Nanobody edits against an Actinomycetes nucleic acid-binding protein

An arginine stands out among the aromatic and other nonpolar side chains of this site on a nucleic acid-binding protein from Actinomycetes, forming a salt bridge with the starting nanobody (VHH). Every structure and binding effect here is computed, not measured, and reflects a prediction model's assessment of the interface.

Target sequence: MGAARYDLPEPDAFTRPYWAAAAEGRLLIRRCADCGRAHHYPREFCPYCWSERVGWEEASGRATLYTWSTVHRNDLPPFGERTPYTAAVVDLAEGPRMMTQVVECAEAELAAGMPLRVTFREGNPVFGPEGESRS

Starting nanobody sequence: EVQLVESGGGVVQPGRSLRLSCAASGFSIGDYLMSWVRQAPGKGLEWIGDIYLLGVTEYNPSLKSLVTISRDDSTNTLYLQMNSLRAEDTAIYYCAKFTFSPREYFILWGKGTLVTVSS

Computed backbone of the complex, before any changes:
């Protein structure tokens, strides 16, 4: 590559804070300063009230499992080497929904509402069961 | 190639219902976050709702009782059902596809379909 940054728009400049935080093991969400609601998929405006006073905020990393589907066969690169995997929608404790994967959980043990905690694989936030074995 | 085409707009009377369609090509709508967004004359964009993988939806609370988002994966089409239409629902309605990955962020918009609610 080697092209100077001054000649081209920086791809991902808007989302750079999100991915930088993810590389450090931190999940960011967007918070509206006017209505107080949070959202995950980043926008320059609040989807709820249209305010432009939206900033990044670190999420707790806690969520509950809303729904999932375990994919056993996927011929699309790069997914073929990652099967089986569990695609999921989770509800973050802060309110937003997030599309993600569930890891470190047997398919038979997945249940709606189960508590999850964020972990990171190759800089991507994914979720595993919260609370390990206990007495 | 990759396209979103909205249809189903037109002039409708207040109190009526209308279903908009968004035909997608070049990708599978079930693999991405898809949204409906509208823009009334002279106003900014207003988010209507999202549909996630597995058909999970989330709506703008101000519109939640009036709209339903669905999709048909076999026809690769996204739908917006709107009920009890009011004059303030007059807008251009867009569907959108989100791309959000470490190297790429953009929103692909359709060209929009105009809905006019007029008595």
């Amino acid at each position: 590559m080697g092209a100077a940054r001054y000649d081209l728009p920086e791809p991902d400049a808007f989302t750079r804070p999100y991915w930088a935080a993810a590389a450090e093991g931190r999940l960011l969400i967007r918070r509206c300063a006017d209505c107080g609601r949070a959202h995950h998929y980043p926008r320059e405006f609040c989807p709820y009230c249209w305010s432009e006073r939206v900033g990044w905020e670190e999420a707790s990393g806690r969520a509950t499992l809303y729904t999932w589907s375990t994919v056993h066969r996927n011929d699309l690169p790069p997914f073929g080497e990652r099967t089986p995997y569990t695609a999921a929608v989770v509800d973050l404790a802060e309110g937003p929904r997030m599309m993600t994967q569930v890891v470190e959980c047997a398919e038979a043990e997945l249940a709606a509402g189960m508590p999850l905690r964020v972990t990171f694989r190759e800089g991507n936030p994914v979720f595993g069961p919260e609370g390990e074995s206990r007495s | 190639e990759v396209q979103l085409v909205e249809s189903g707009g037109g002039v409708v009377q207040p109190g009526r219902s209308l279903r908009l369609s968004c035909a997608a090509s070049g990708f599978s709508i079930g693999d991405y976050l898809m949204s409906w967004v509208r823009q009334a004359p002279g106003k900014g964009l207003e988010w209507i709702g999202d549909i996630y993988l597995l058909g999970v939806t989330e709506y703008n609370p101000s519109l939640k009782s009036l709209v339903t988002i669905s999709r048909d994966d076999s026809t690769n089409t996204l739908y917006l059902q709107m009920n009890s239409l009011r004059a303030e629902d007059t807008a251009i309605y867009y569907c959108a596809k989100f791309t959000f990955s470490p190297r790429e962020y953009f929103i692909l918009w359709g060209k929009g379909t105009l809905v006019t609610v007029s008595s």

Numbering runs sequentially along each chain and follows no antibody scheme. The salt bridge joins target Arg43 to binder Asp50 in CDR2. Other CDR2 residues lie against target strands carrying Tyr66 to Ser69, Val89, Arg97 and Met99. CDR3 covers the target helix bearing Trp19 and the loop around Pro42, while the framework meets target Tyr48 and Trp50. Each design edits the baseline, meaning the best binder up to that point.

Design 1. The edit p.Glu104Arg reverses the charge of a CDR3 residue that only grazes target Asp12. It is predicted to be tolerated, with no clear gain, and the baseline stays. The arginine is just as loosely associated with Asp12, so the opposite charges probably never pair closely enough to matter.

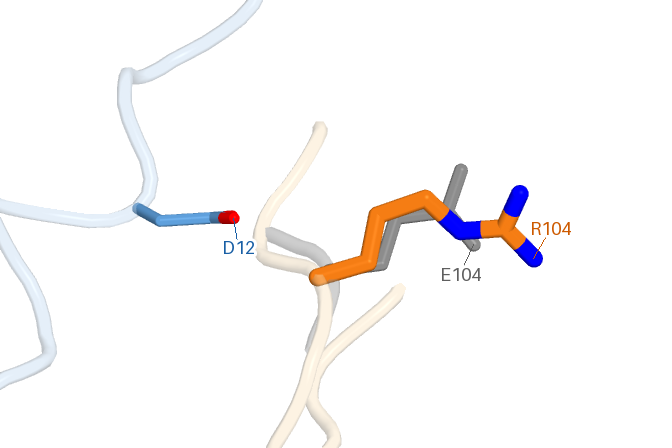
Binder edit p.Glu104Arg beside target Asp12, with the old side chain in gray, the new one in orange and the target in blue. In every panel, a dashed line is a polar contact in that particular model; the text follows the consensus of the predictions, so the two can differ.

Design 2. In CDR2, p.Glu58Tyr replaces a glutamate that hydrogen-bonds to target Tyr48. The design scores about level with the baseline and is set aside. The tyrosine keeps that bond, adds one to the backbone of target Gly95 and rests against Arg97. These extra contacts do not explain the flat result.

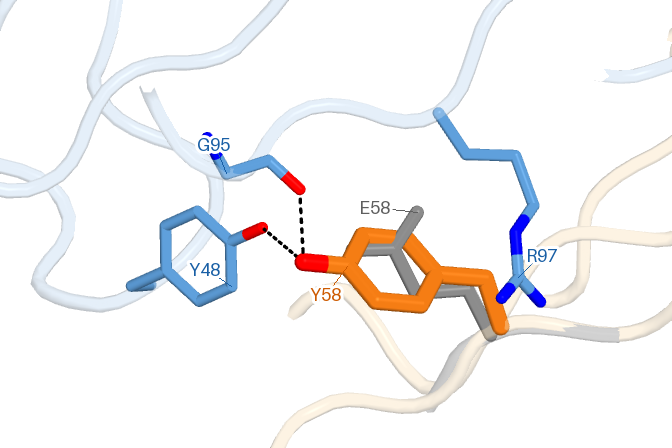
Binder edit p.Glu58Tyr with target Tyr48, Gly95 and Arg97.

Design 3. The CDR3 proline changed by p.Pro102Ser lies against target Trp19. Predicted binding is essentially unchanged, so the baseline keeps proline. Serine also touches Trp19, which suggests that the loop can hold this contact without the rigid proline ring.

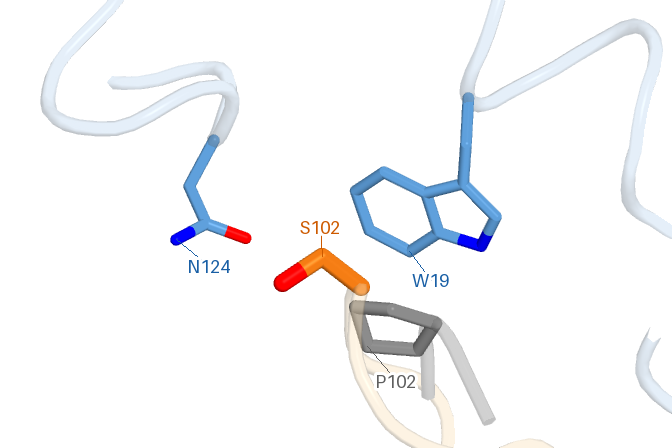
Binder edit p.Pro102Ser near target Trp19 and Asn124.

Design 4. With p.Pro102Met, the same proline on target Trp19 becomes methionine. The edit is predicted to boost binding and enters the baseline. Methionine stays on Trp19 and also reaches target Gly123. Its long, flexible, nonpolar side chain may cover surface beside the tryptophan that proline and serine are too short to reach.

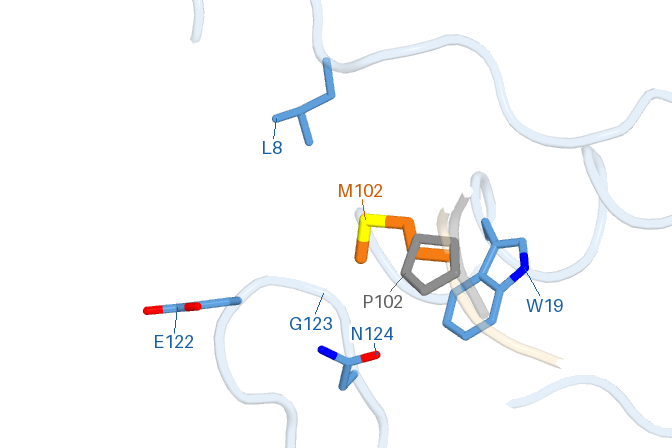
Binder edit p.Pro102Met among target Leu8, Trp19, Glu122, Gly123 and Asn124.

Design 5. The edit p.Asp50Glu lengthens the CDR2 acid that pairs with target Arg43. Predicted binding is weaker, and aspartate is retained. The salt bridge survives and binder Trp109 gains a contact with target Tyr6, but binder Leu53 leaves target Val89. Hydrogen bonds from the binder's Thr57 backbone to target Arg97 and from its Glu58 to target Tyr48 also disappear. Accommodating the extra methylene probably shifts the rest of CDR2.

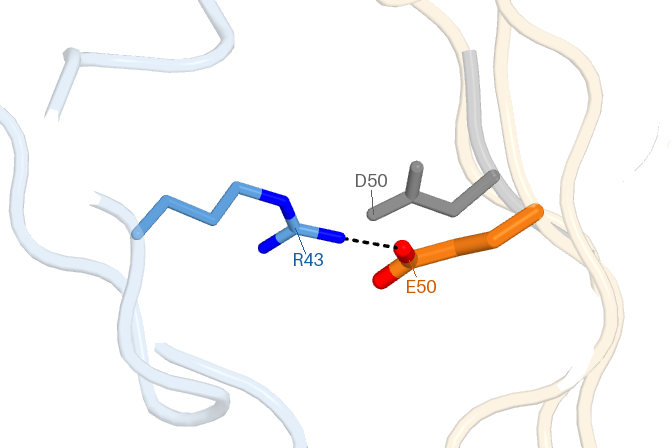
Binder edit p.Asp50Glu opposite target Arg43.

Design 6. In CDR3, p.Tyr105Thr removes a tyrosine that sits against target Phe14, Thr15 and Pro42 and hydrogen-bonds to the Pro42 backbone. The predicted effect is negative, and the edit is dropped. Threonine touches target Pro11 and Thr15 and hydrogen-bonds to Trp19, but misses Phe14 and Pro42. Elsewhere, binder Phe98 and Trp109 gain contacts, while binder Thr57 and Ser101 lose their backbone hydrogen bonds to the target. The small side chain seems unable to bridge the target's helix and loop.

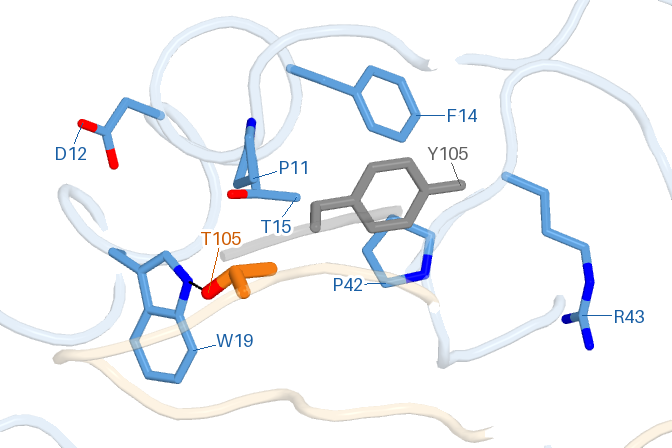
Binder edit p.Tyr105Thr with target Pro11, Phe14, Thr15, Trp19 and Pro42.

Design 7. The edit p.Tyr105Trp enlarges that same ring between target Phe14, Thr15 and Pro42. This design scores below the baseline, so tyrosine remains. Tryptophan preserves the contacts, including the bond to the Pro42 backbone, and adds target Pro11. The contacts offer no clear cause, though the results for threonine and tryptophan together suggest a space sized for tyrosine.

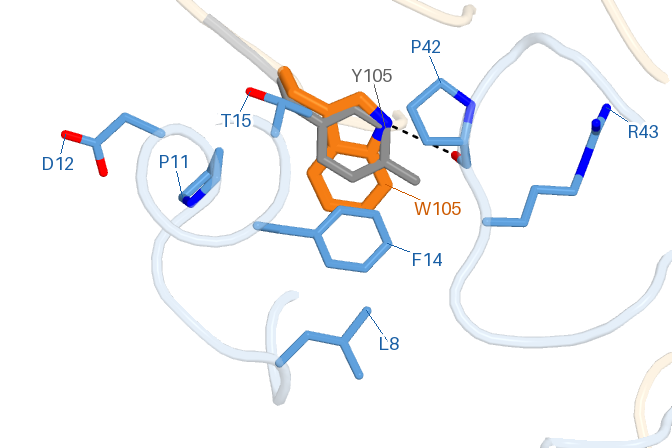
Binder edit p.Tyr105Trp with target Pro11, Phe14, Thr15 and Pro42.

Design 8. In CDR1, p.Leu33Asp puts an acid in place of the leucine resting on target Tyr41. The edit is predicted to be severely damaging and is discarded. No reliable bound arrangement emerges, so new contacts cannot be described. A likely cause is the cost of stripping water from a carboxylate where a nonpolar side chain otherwise covers an aromatic ring.

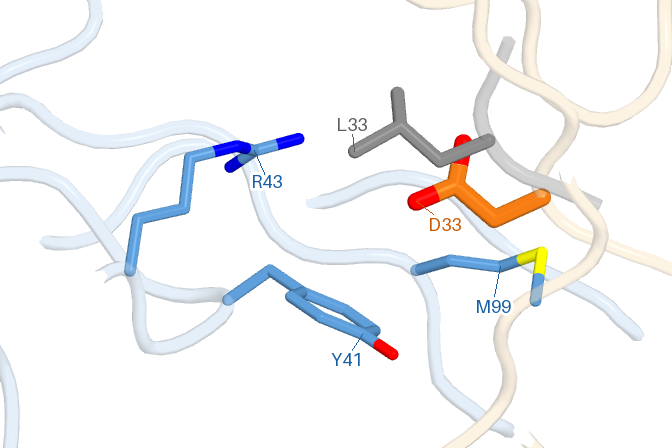
Binder edit p.Leu33Asp near target Tyr41, Arg43 and Met99.

Design 9. The CDR2 tyrosine replaced in p.Tyr52Met lies across target Arg97 and Met99. Predicted binding is stronger, and the edit joins Met102 in the baseline. Methionine keeps both contacts and extends to target Val89. Binder Phe106 also meets target Tyr6, while binder Glu58 loses its hydrogen bond to target Tyr48. A flexible chain may follow this strand surface more closely than a flat ring can.

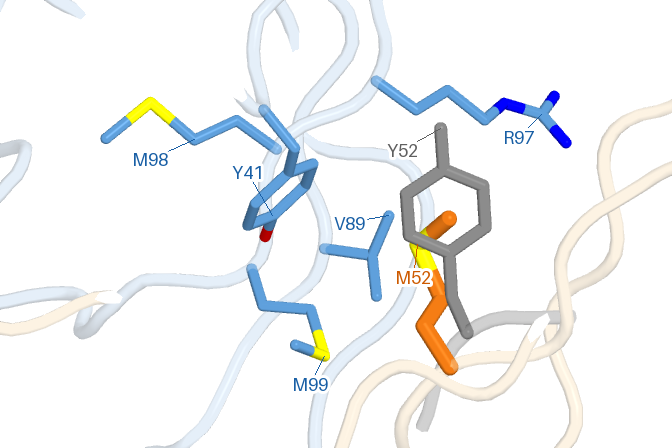
Binder edit p.Tyr52Met with target Tyr41, Val89, Arg97 and Met99.

Design 10. Next along CDR2, p.Leu53Ile alters a leucine in contact with target Ala87, Val89 and Met99. The edit is predicted to be advantageous and is carried forward. Isoleucine touches only Met99, and binder Phe106 loses target Tyr6, so the contacts do not account for the gain. Branching closer to the backbone might favor a loop shape that suits the site.

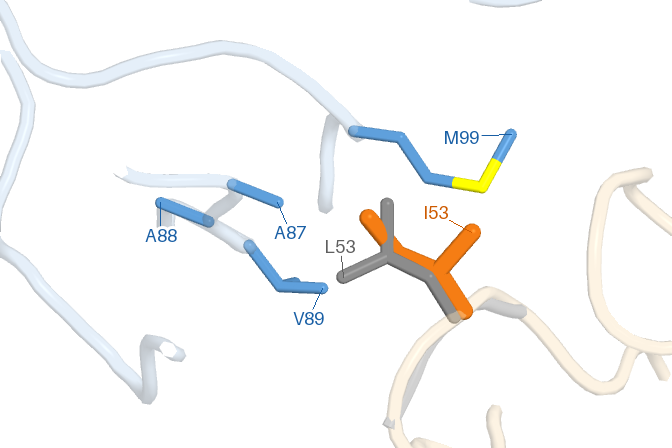
Binder edit p.Leu53Ile beside target Ala87, Ala88, Val89 and Met99.

Design 11. The edit p.Asp31Ile changes a CDR1 aspartate that has no consistent partner on the target. Its predicted effect is neutral, leaving the baseline as it is. Isoleucine finds no partner either, and added nonpolar surface presumably offers little when nothing lies against it.

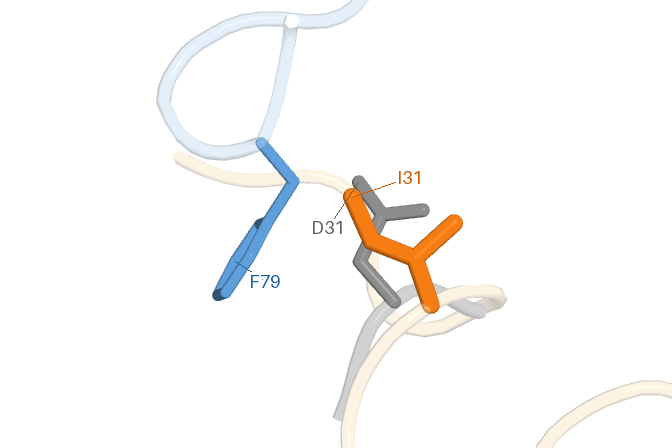
Binder edit p.Asp31Ile shown with target Phe79.

Design 12. With p.Leu54Asp, a charge replaces the CDR2 leucine that lies along target Thr67, Trp68 and Ser69. The design scores far below the baseline and is rejected. The binder can no longer be placed on the target with confidence. Aspartate probably gives up the leucine's close packing while bringing a poorly compensated charge against the strand.

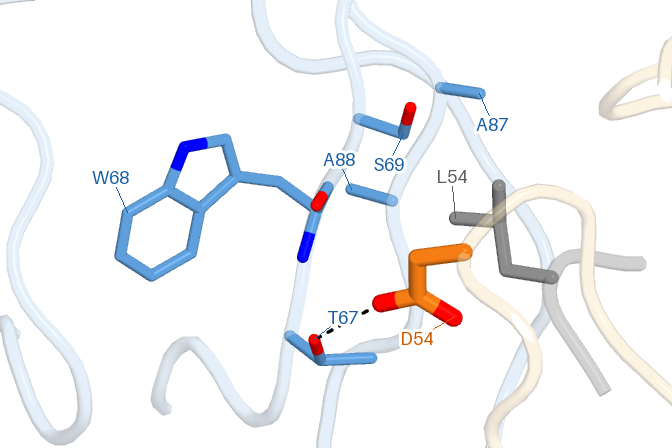
Binder edit p.Leu54Asp with target Thr67, Trp68 and Ser69.

Design 13. In CDR3, p.Ser101Thr adds a methyl group to a residue whose backbone hydrogen-bonds to target Trp19. The edit is predicted to be tolerated without benefit and is not adopted. The bond persists, as is reasonable for a main-chain interaction when one small side chain replaces another.

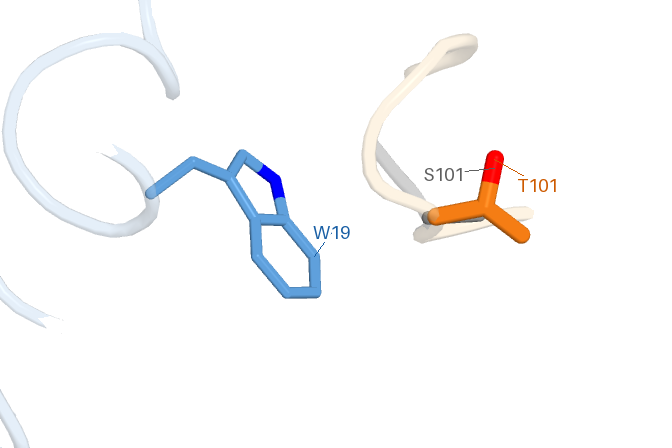
Binder edit p.Ser101Thr next to target Trp19.

Design 14. The edit p.Met102Trp replaces the methionine from design 4, which in the current baseline contacts target Trp19 alone. It is predicted to diminish binding, so methionine stays. Tryptophan also meets Trp19 and gains no other partner. Size alone does not seem to help here, and a rigid indole may fit less well than a chain that can bend.

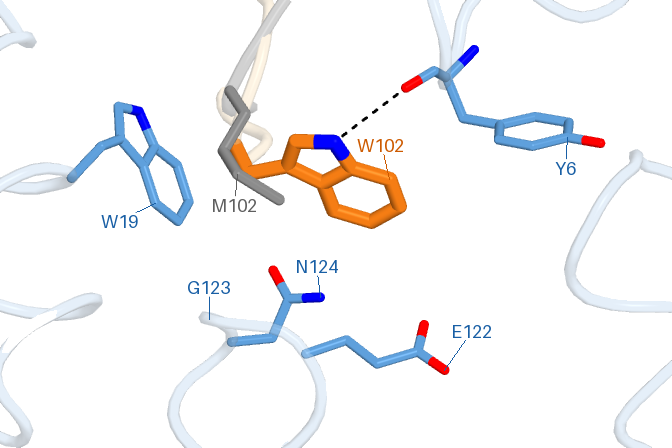
Binder edit p.Met102Trp among target Tyr6, Trp19, Glu122, Gly123 and Asn124.

Design 15. The CDR3 arginine shortened by p.Arg103Ser just brushes target Pro9. Predicted binding is about the same, and the baseline is unchanged. Serine makes no lasting contact, while binder Pro61 picks up target Arg37. The binder's arginine appears to contribute little to the interface.

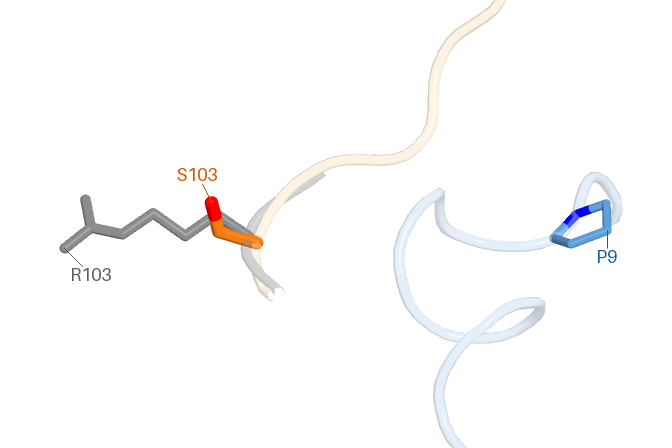
Binder edit p.Arg103Ser near target Pro9.

Design 16. In CDR2, p.Val56Trp replaces a valine seated among target Tyr66, Val89 and Arg97. The predicted effect is strongly negative, and valine is kept. The modelled complex is too uncertain to show where the tryptophan goes. The indole is probably too large for the valine's space and keeps CDR2 from settling on the strands.

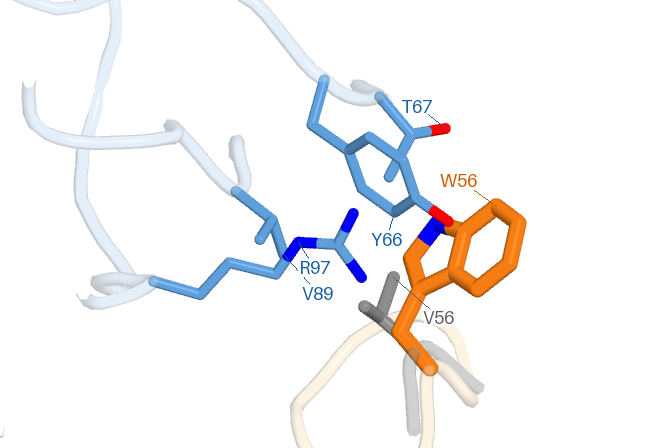
Binder edit p.Val56Trp with target Tyr66, Thr67, Val89 and Arg97.

Design 17. The edit p.Phe98Ile removes a CDR3 ring that spans target Tyr41, Pro42 and Arg43. The design scores below the baseline and is not kept. Isoleucine makes only glancing contact with Arg43. Although nonpolar, it apparently lacks the reach and broad face needed to cover this loop.

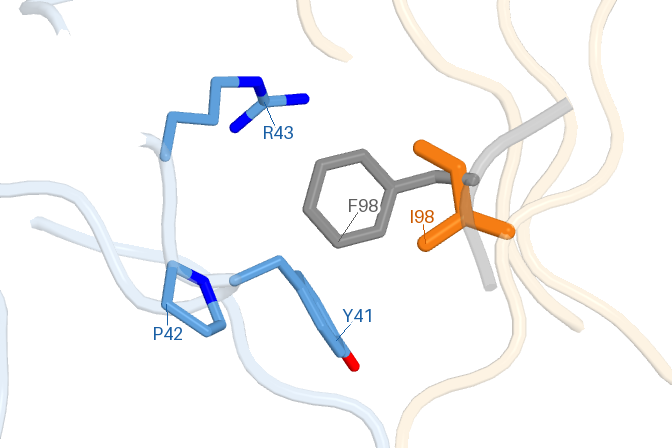
Binder edit p.Phe98Ile beside target Tyr41, Pro42 and Arg43.

The best design overall is design 10, which carries p.Tyr52Met + p.Leu53Ile + p.Pro102Met. Its predicted binding is far stronger than that of the starting nanobody, and its interface is modelled with confidence.

Final nanobody sequence: EVQLVESGGGVVQPGRSLRLSCAASGFSIGDYLMSWVRQAPGKGLEWIGDIMILGVTEYNPSLKSLVTISRDDSTNTLYLQMNSLRAEDTAIYYCAKFTFSMREYFILWGKGTLVTVSS

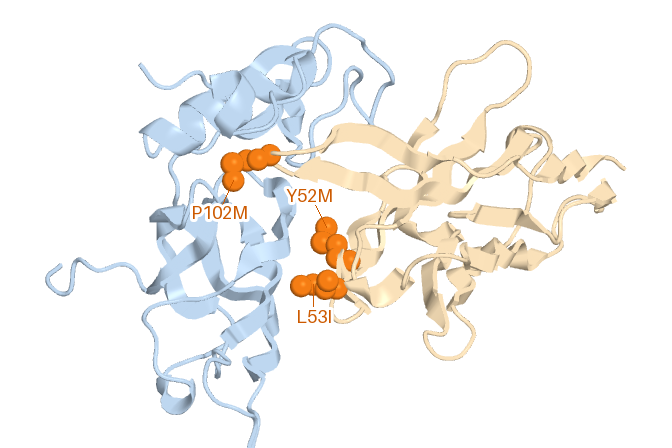
The whole final complex, with the target in pale blue, the binder in pale orange and the side chains that differ from the start as orange spheres.

The predictions favor a largely nonpolar, closely fitted surface around the salt bridge to target Arg43. Binder position 50 does better with aspartate than with the longer glutamate. Nearby, binder Leu33 covers target Tyr41, and Phe98 lies across the target loop from Tyr41 to Arg43, where its ring is preferred to isoleucine.

On the target strands, the favored binder side chains are nonpolar and of modest bulk. Met52 rests on target Arg97 and Met99, Ile53 on Met99, Leu54 along Thr67 to Ser69, and Val56 among Tyr66, Val89 and Arg97. At the target helix, the predictions favor a flexible methionine at binder position 102, against Trp19, and a tyrosine at 105, which also bonds to the target Pro42 backbone. Binder Phe100 sits between that helix and loop, and framework Leu45, Glu46 and Trp47 engage the target loop carrying Tyr48 and Trp50, but alternatives at these positions are untested.

The predictions argue most strongly against aspartate in place of binder Leu33 or Leu54 and against tryptophan in place of Val56. They also disfavor tryptophan at 102 or 105 and a small threonine at 105. The edits tried at peripheral positions 31, 103 and 104, and at 58 and 101, make little difference. Across this site, the shape and chemistry of a packed side chain appear to be a better guide to predicted binding than how many target residues it touches.